# Side-chain replacements in a minibinder against a DUF1993 domain-containing protein

The target is a DUF1993 domain-containing protein from Alphaproteobacteria.

Target sequence: MATELYDLTVPGFTRGLRALSAILDKAVAHAATTGVDADDWLSLRLIDDMNPLIKQVQTACDSPKLAVARLSGMAAPVHDDSEKTIADLQVRIADTLAYIRSVPRSAIDGQESKEVTLTFPGGEMKFLGQPYATGFAVPNFYFHLTTAYGLLRQAGVPLGKRDYMGTPG

Starting binder sequence: QRDFSAREILQIIVEHADEFDDDRLHLVMMIFEEKLEKERRAGKPPRKMTPEEREALAKARAKINQ

Predicted starting complex, target first:
């Protein structure tokens, strides 16, 4: 039995987004014990030319959302990057999980050769669903998830690799 | 549906990159680099880029590395 495109994408996106939510919960809990405001960490950057934590979390939500939308053809919620707090980001993570959960396996499976369309002023580009998913969307998601994890760990949140990997199902 | 050359994708980057969100810009840049490599393997000589084209690529690369 061949692995289907859904199996290569949605379970990992789901696990990773749940892990991100739990990581943010730990950040809030830790800040409370040390008398700091966890929302102040949203401006932290790994280095000056990388995006701050708030943007890392927003992009970690967008990569799986857009991947599922492009592979399935099903409309995704619009997010306008207006978050200001960790609580706002938790709403975005929940929205993203709810959207991904609403997309049936049948909308993604069998789409390995599906042409995913990227539109822009003046035209369209097309690319194949599986190389897009496994070569871009999945690695991009983990890049931003890992960066968010690392920023919070650097800030002193008591995180380990187990938090990044998520809970066993 | 037409297959874009590396040159045509570069022109899209020069003309439209500011209109892309980060995800879309990253994807366009990935496709551009794949096409460029495919053309090199096919023996096509590299085309000289204008200063405007170099600047647009440098700006796009800096943005997607964040």

All structures and binding effects described here are computed predictions that only experiments could confirm.

## F4→Y, D22→E, H26→D and M30→H

In the starting binder, the first parent, loop residue F4 touches target F120 and M125. In helix 2, D22 pairs with target K55, while H26 and M30 rest on target F136. After these replacements, the binder is predicted to hold the target far more tightly, and it becomes the parent.

Y4 leaves target F120 but hydrogen-bonds to the backbone of target K126, and H30 bonds to that of target G135. E22 and D26 keep their predecessors' contacts. The new bonds may anchor the binder, although no replacement is tested alone.

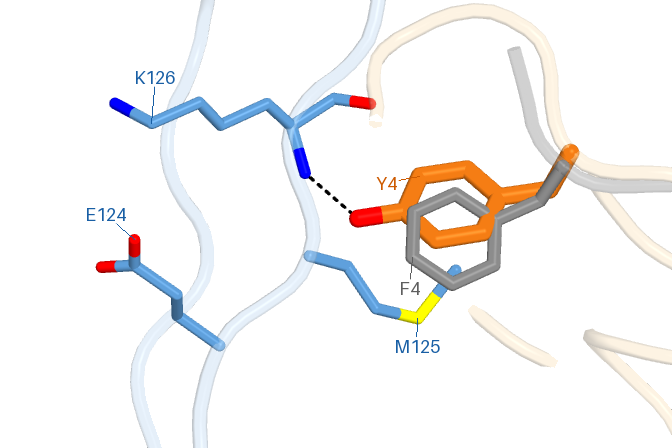
F4→Y near target E124, M125 and K126, with the old binder laid onto the new pose, the old side chain gray, the new one orange and target residues blue. These views use one predicted model apiece and draw its polar contacts as dashes; a bond that most other predictions lack is treated as absent in the text.

## E22→F and D26→T

In helix 2, E22 forms a salt bridge with target K55, and D26 touches target F136. Against the parent, this mutant loses on predicted affinity and is dropped. F22 lies against target T59 and H144, and T26 still meets target F136. The new packing may not repay the lost salt bridge.

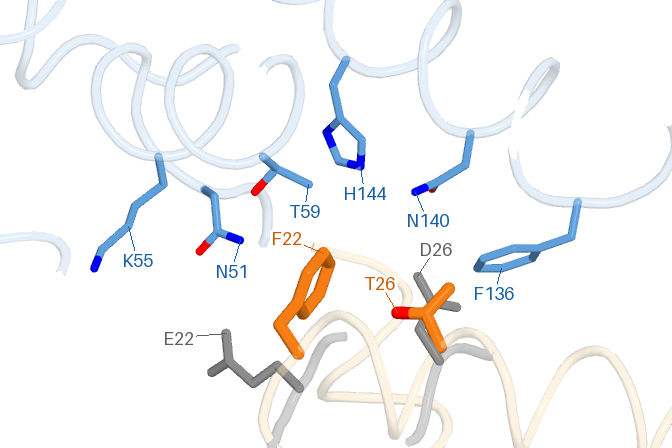
E22→F and D26→T near target K55, T59, F136 and H144.

## R2→T and H16→Y

Loop residue R2 pairs with target E115 and touches target K126 and L128, while H16 in helix 1 meets target F120. With both replacements applied, predicted binding is enhanced, and the mutant becomes the parent.

T2 stays against target E115 and K126 without the salt bridge. Y16 spreads across target F120, P121 and G122, so fuller coverage of this target loop may contribute.

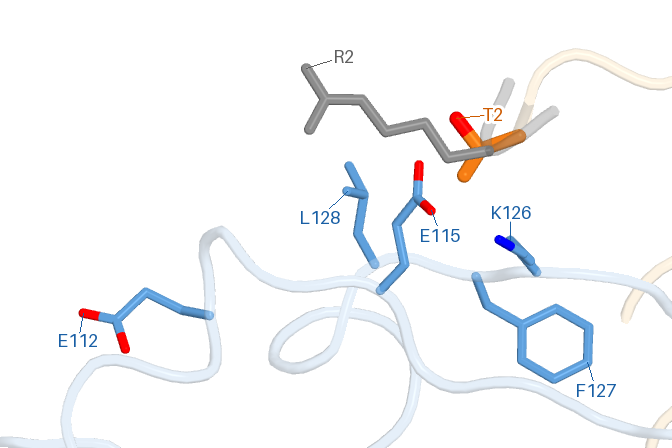
R2→T near target E115, K126, F127 and L128.

## D23→Y and R24→D

In helix 2, D23 touches target L66 and pairs with target R70. R24 touches target L118 but sits near the like charge of target R70. Modelled binding improves after these replacements, and both are carried forward.

Y23 contacts target S63, L66 and F136 and hydrogen-bonds to target Y132, while D24 takes over the salt bridge. Together they plausibly relieve repulsion and cover a largely nonpolar patch.

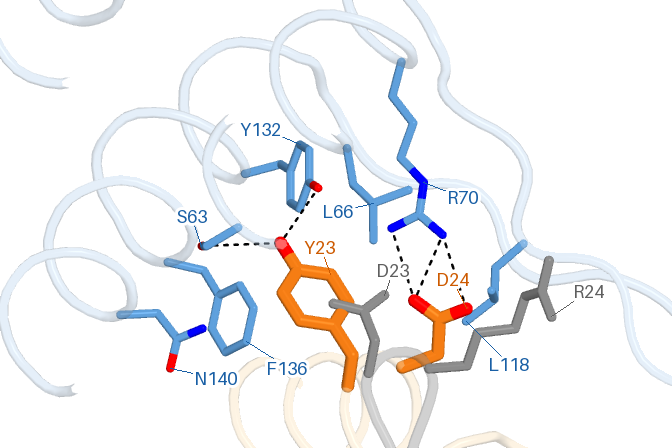
D23→Y and R24→D near target L66, R70, Y132 and F136.

## E19→S and L27→S

E19 in helix 1 touches target P121, and L27 in helix 2 sits among target F127, Y132 and F136. Per the model, the replacements probably lower affinity, so the parent stays.

S19 keeps its contact, but S27 reaches only target F136. Serine is likely too small and polar for this aromatic cluster.

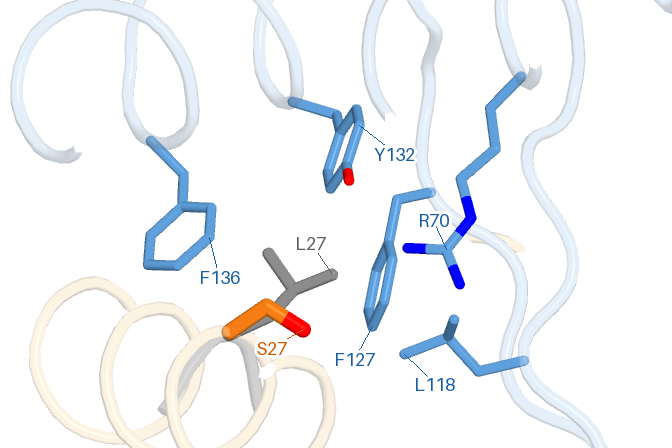
L27→S near target F127, Y132 and F136.

## Y4→H, D24→E, D26→E and I31→M

Loop residue Y4 bonds to the backbone of target K126. In helix 2, D24 pairs with target R70, D26 touches target F136, and I31 meets target M125 and F127. The mutant is expected to hold the target far more loosely than the parent does and is discarded.

H4 loses the backbone bond and E24 the salt bridge, whereas E26 and M31 keep their neighbors. Both lost interactions may depend on exact side-chain reach.

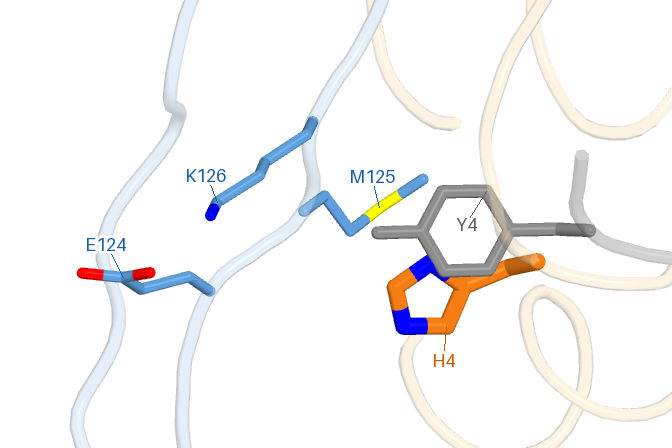
Y4→H near target E124, M125 and K126.

## L27→I and I31→V

In helix 2, L27 occupies the target's aromatic cluster, and I31 spans target M125 and F127. Against the parent, the mutant loses on computed affinity and is set aside.

I27 keeps the cluster and adds target L118, but V31 no longer reaches target F127. Binder E22, N65 and Q66 also lose hydrogen bonds, suggesting that altered side-chain shapes change how the binder sits.

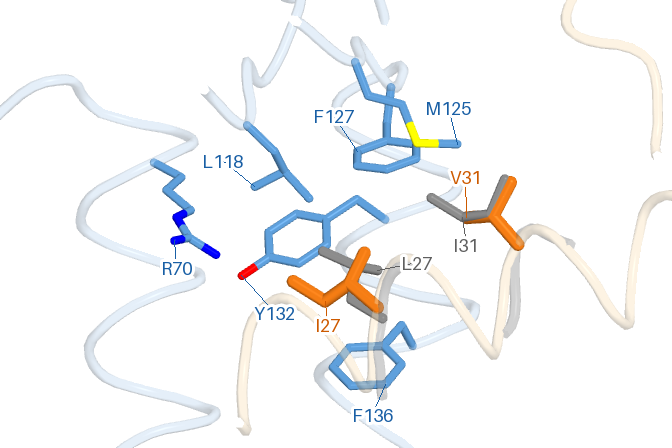
L27→I and I31→V near target L118, M125, F127 and F136.

## D26→A and H30→M

Both helix 2 residues touch target F136, and H30 also bonds to the backbone of target G135. With these replacements, binding is predicted to be reduced, and the parent is kept.

A26 and M30 still contact target F136. Methionine lies against target G135 without a hydrogen bond, which may explain the decline.

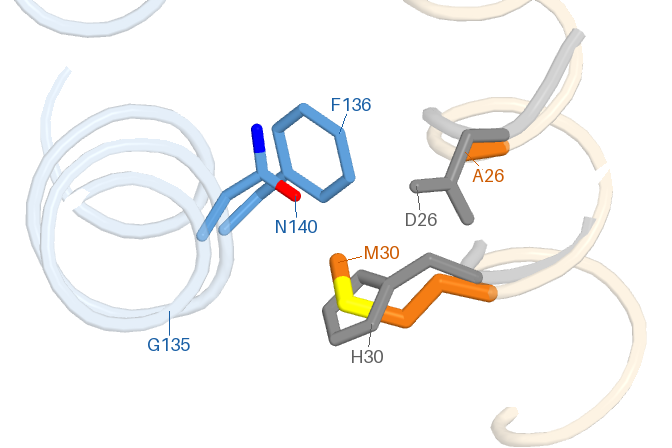
H30→M and D26→A near target G135, F136 and N140.

## Y16→L, F20→W, D24→N and L27→F

Y16 in helix 1 touches target F120 and G122, and loop residue F20 touches target L118 and F120. In helix 2, D24 pairs with target R70 and L27 fills the target's aromatic cluster. Computed binding deteriorates sharply, so the parent stays.

L16 and W20 retain only target F120, N24 reduces the salt bridge to a hydrogen bond, and F27 adds target L118. Poorer loop coverage and lost charge pairing are plausible causes.

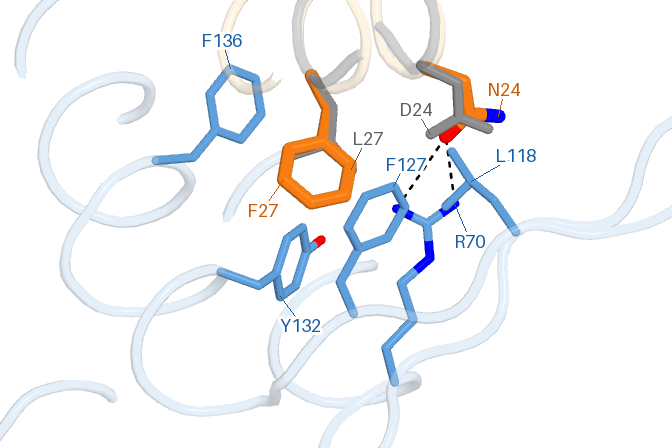
L27→F and D24→N near target R70, L118, F127 and Y132.

## T2→V, Y4→W, Y16→N and H30→I

Loop residues T2 and Y4 lie along the target strand around K126, with Y4 bonded to its backbone. On the helices, Y16 covers target F120 and G122, and H30 bonds to target G135. Per the model, these replacements probably lower affinity greatly, and none is kept.

V2 loses target K126 and N16 loses target G122. Neither W4 nor I30 bonds to the target backbone, which likely weakens anchoring.

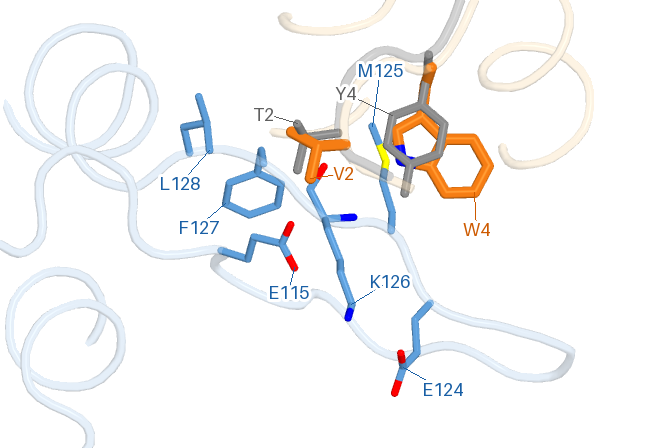
T2→V and Y4→W near target E115, M125, K126 and L128.

## Y16→V and N65→Y

Y16 in helix 1 covers target F120 and G122, while N65 in the C-terminal loop hydrogen-bonds to target D49. The mutant is predicted to hold the target more loosely than the parent does and is dropped.

V16 touches only target F120. Y65 rests on target D49 without the bond, although its backbone bonds to target N51. Either loss could be responsible.

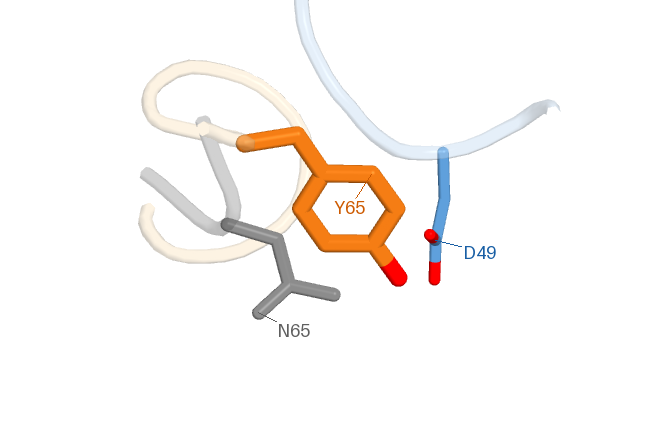
N65→Y beside target D49.

## Y16→W and Q66→F

Y16 in helix 1 meets target F120 and G122. Terminal Q66 hydrogen-bonds to target H144 and, through its backbone, to target N51 and Q56. The mutant roughly ties on predicted affinity, and the parent is retained.

W16 adds target P121. F66 keeps the backbone bonds and touches target H144 without bonding to it. Both positions seem to tolerate large rings, though opposing effects could cancel.

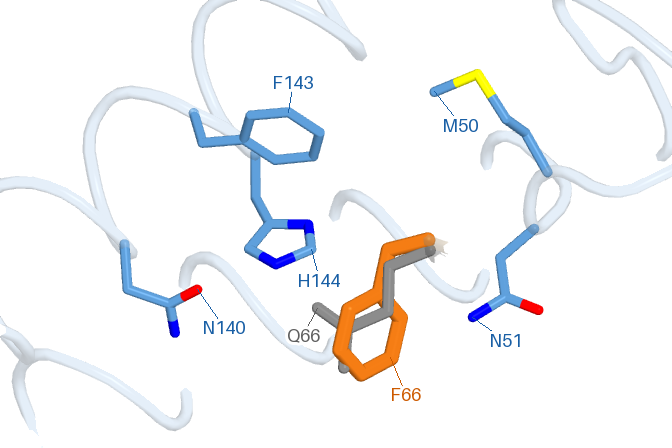
Q66→F near target N51, F143 and H144.

## E19→A, L27→M, I31→K and N65→R

On the helices, E19 touches target P121, L27 the target's aromatic cluster, and I31 target M125 and F127. Loop residue N65 bonds to target D49. With these replacements, modelled binding is greatly reduced, and the parent stays.

The new residues keep those neighbors. M27 adds target R70, K31 bonds to the backbone of target K126, and R65 forms a salt bridge with target D49. Binder Y4, however, shifts its bond from target K126 to E124. Lysine may disturb that anchor while placing charge on a nonpolar surface.

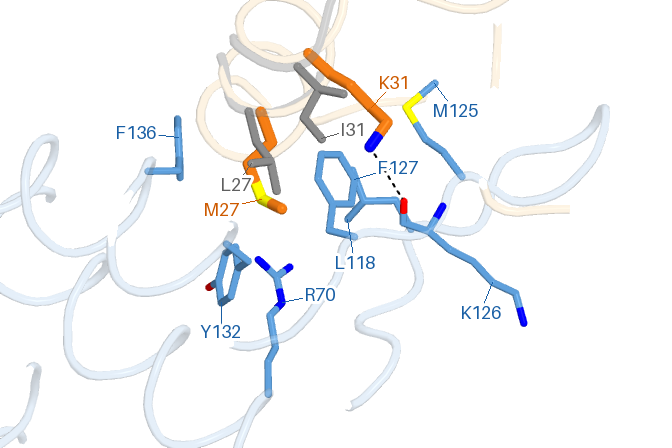
L27→M and I31→K near target R70, M125, K126 and F127.

## Y4→R, F20→W, D26→K and L27→K

In the loops, Y4 holds target M125 and K126, and F20 touches target L118 and F120. In helix 2, D26 and L27 face the target's aromatic cluster. Predicted binding deteriorates severely, and the mutant is discarded.

The binder cannot be placed reliably, so its new contacts are unknown. Burying a lysine at position 27 is one plausible cost.

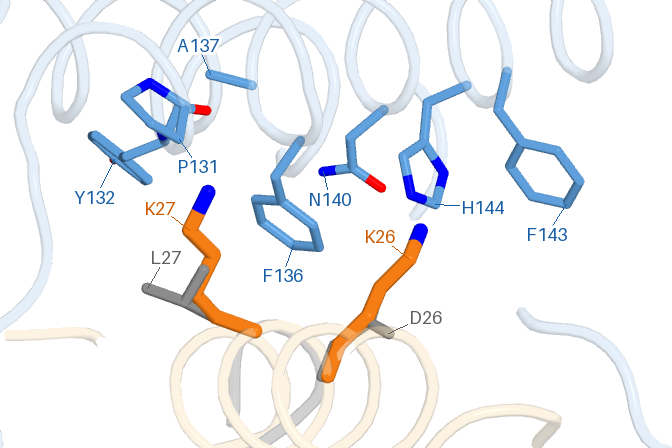
L27→K and D26→K laid onto the earlier design's pose, near target Y132, F136 and N140.

## E22→D and D26→Q

In helix 2, E22 hydrogen-bonds to target N51 in the current parent, and D26 touches target F136. Per the model, the replacements probably cut affinity sharply, so neither is kept.

No dependable bound arrangement emerges, and contacts cannot explain so large an effect from such modest changes.

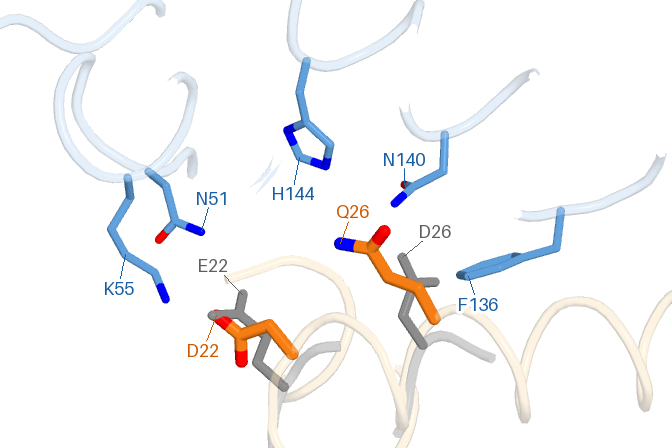
D26→Q and E22→D laid onto the earlier design's pose, near target N51, K55 and F136.

## Y4→F, E19→D, F20→Y and Y23→H

Loop residue Y4 bonds to target K126, and loop residue F20 touches target L118 and F120. On the helices, E19 meets target P121, while Y23 covers target S63, L66 and F136 and bonds to target Y132. The mutant is expected to hold the target far more loosely than the parent, which stays.

F4 lacks the hydroxyl for the backbone bond, D19 keeps its contact, Y20 only grazes the target, and H23 loses target Y132 and F136. These losses probably add up.

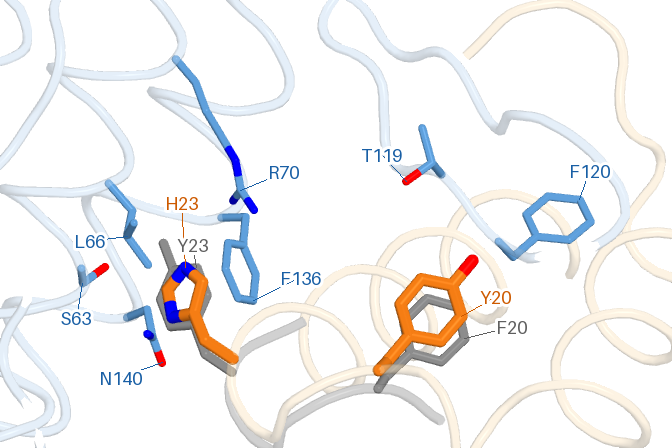
Y23→H and F20→Y near target S63, L66, F120 and F136.

## F20→L, Y23→R, D26→E and L27→I

Loop residue F20 touches target L118 and F120, while Y23, D26 and L27 in helix 2 surround target F136. Against the parent, the mutant loses heavily on computed affinity and is dropped.

Its placement is too uncertain to assign contacts. R23 might be repelled by target R70, besides giving up aromatic packing.

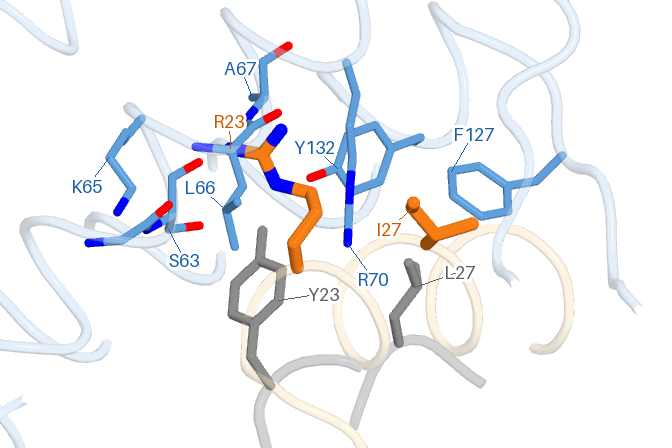
Y23→R and L27→I laid onto the earlier design's pose, near target L66, R70, F127 and Y132.

## L27→Q and I31→W

In helix 2, L27 sits among target F127, Y132 and F136, and I31 spans target M125 and F127. With both replacements applied, predicted binding is greatly reduced, and the parent stays.

Q27 remains in the cluster and hydrogen-bonds to target R70, while W31 loses target M125. A polar amide among rings and an oversized neighbor may outweigh the new bond.

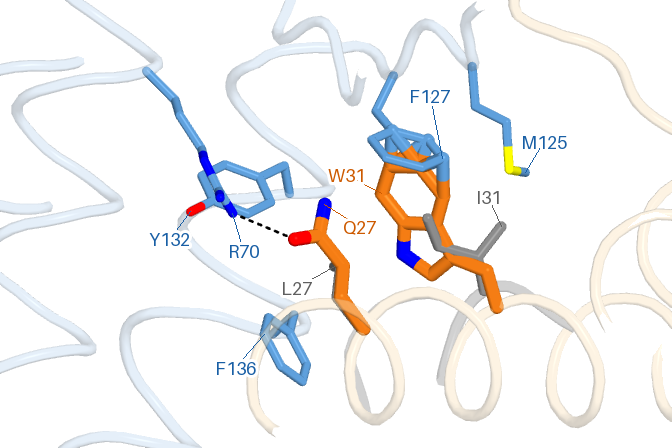
L27→Q and I31→W near target R70, M125, F127 and F136.

## R2→T, F4→Y, H16→Y, D22→E, D23→Y, R24→D, H26→D and M30→H combined

The best design overall carries these replacements. It is predicted to bind far better than the starting binder, with a confidently modelled interface.

Final binder sequence: QTDYSAREILQIIVEYADEFDEYDLDLVMHIFEEKLEKERRAGKPPRKMTPEEREALAKARAKINQ

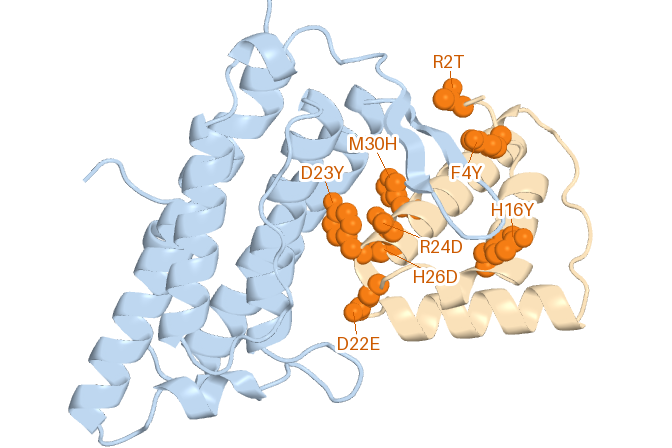
The whole final complex, with the target pale blue, the binder pale orange and side chains that differ from the start as orange spheres.

The predictions favor a close-fitting nonpolar core: binder L27 among target F127, Y132 and F136, binder I31 across target M125 and F127, and binder Y23 beside target L66, bonded to target Y132. Around target F120, they favor phenylalanine at binder position 20 and a large aromatic, tyrosine or perhaps tryptophan, at 16.

Around this core, they favor polar groups of suitable reach. Binder Y4 and H30 bond to the target backbone, binder D24 pairs with target R70, and binder E22, N65 and Q66 bond to the target's D49–N51 loop. Every mutant replacing binder D26 fares worse, though its contacts do not show why.

The predictions disfavor small, polar or charged residues at binder position 27, positive charge near target R70, and loss of the bonds to the target backbone. Even conservative changes in the core appear costly. Because every mutant combines replacements, each single-position preference remains an inference.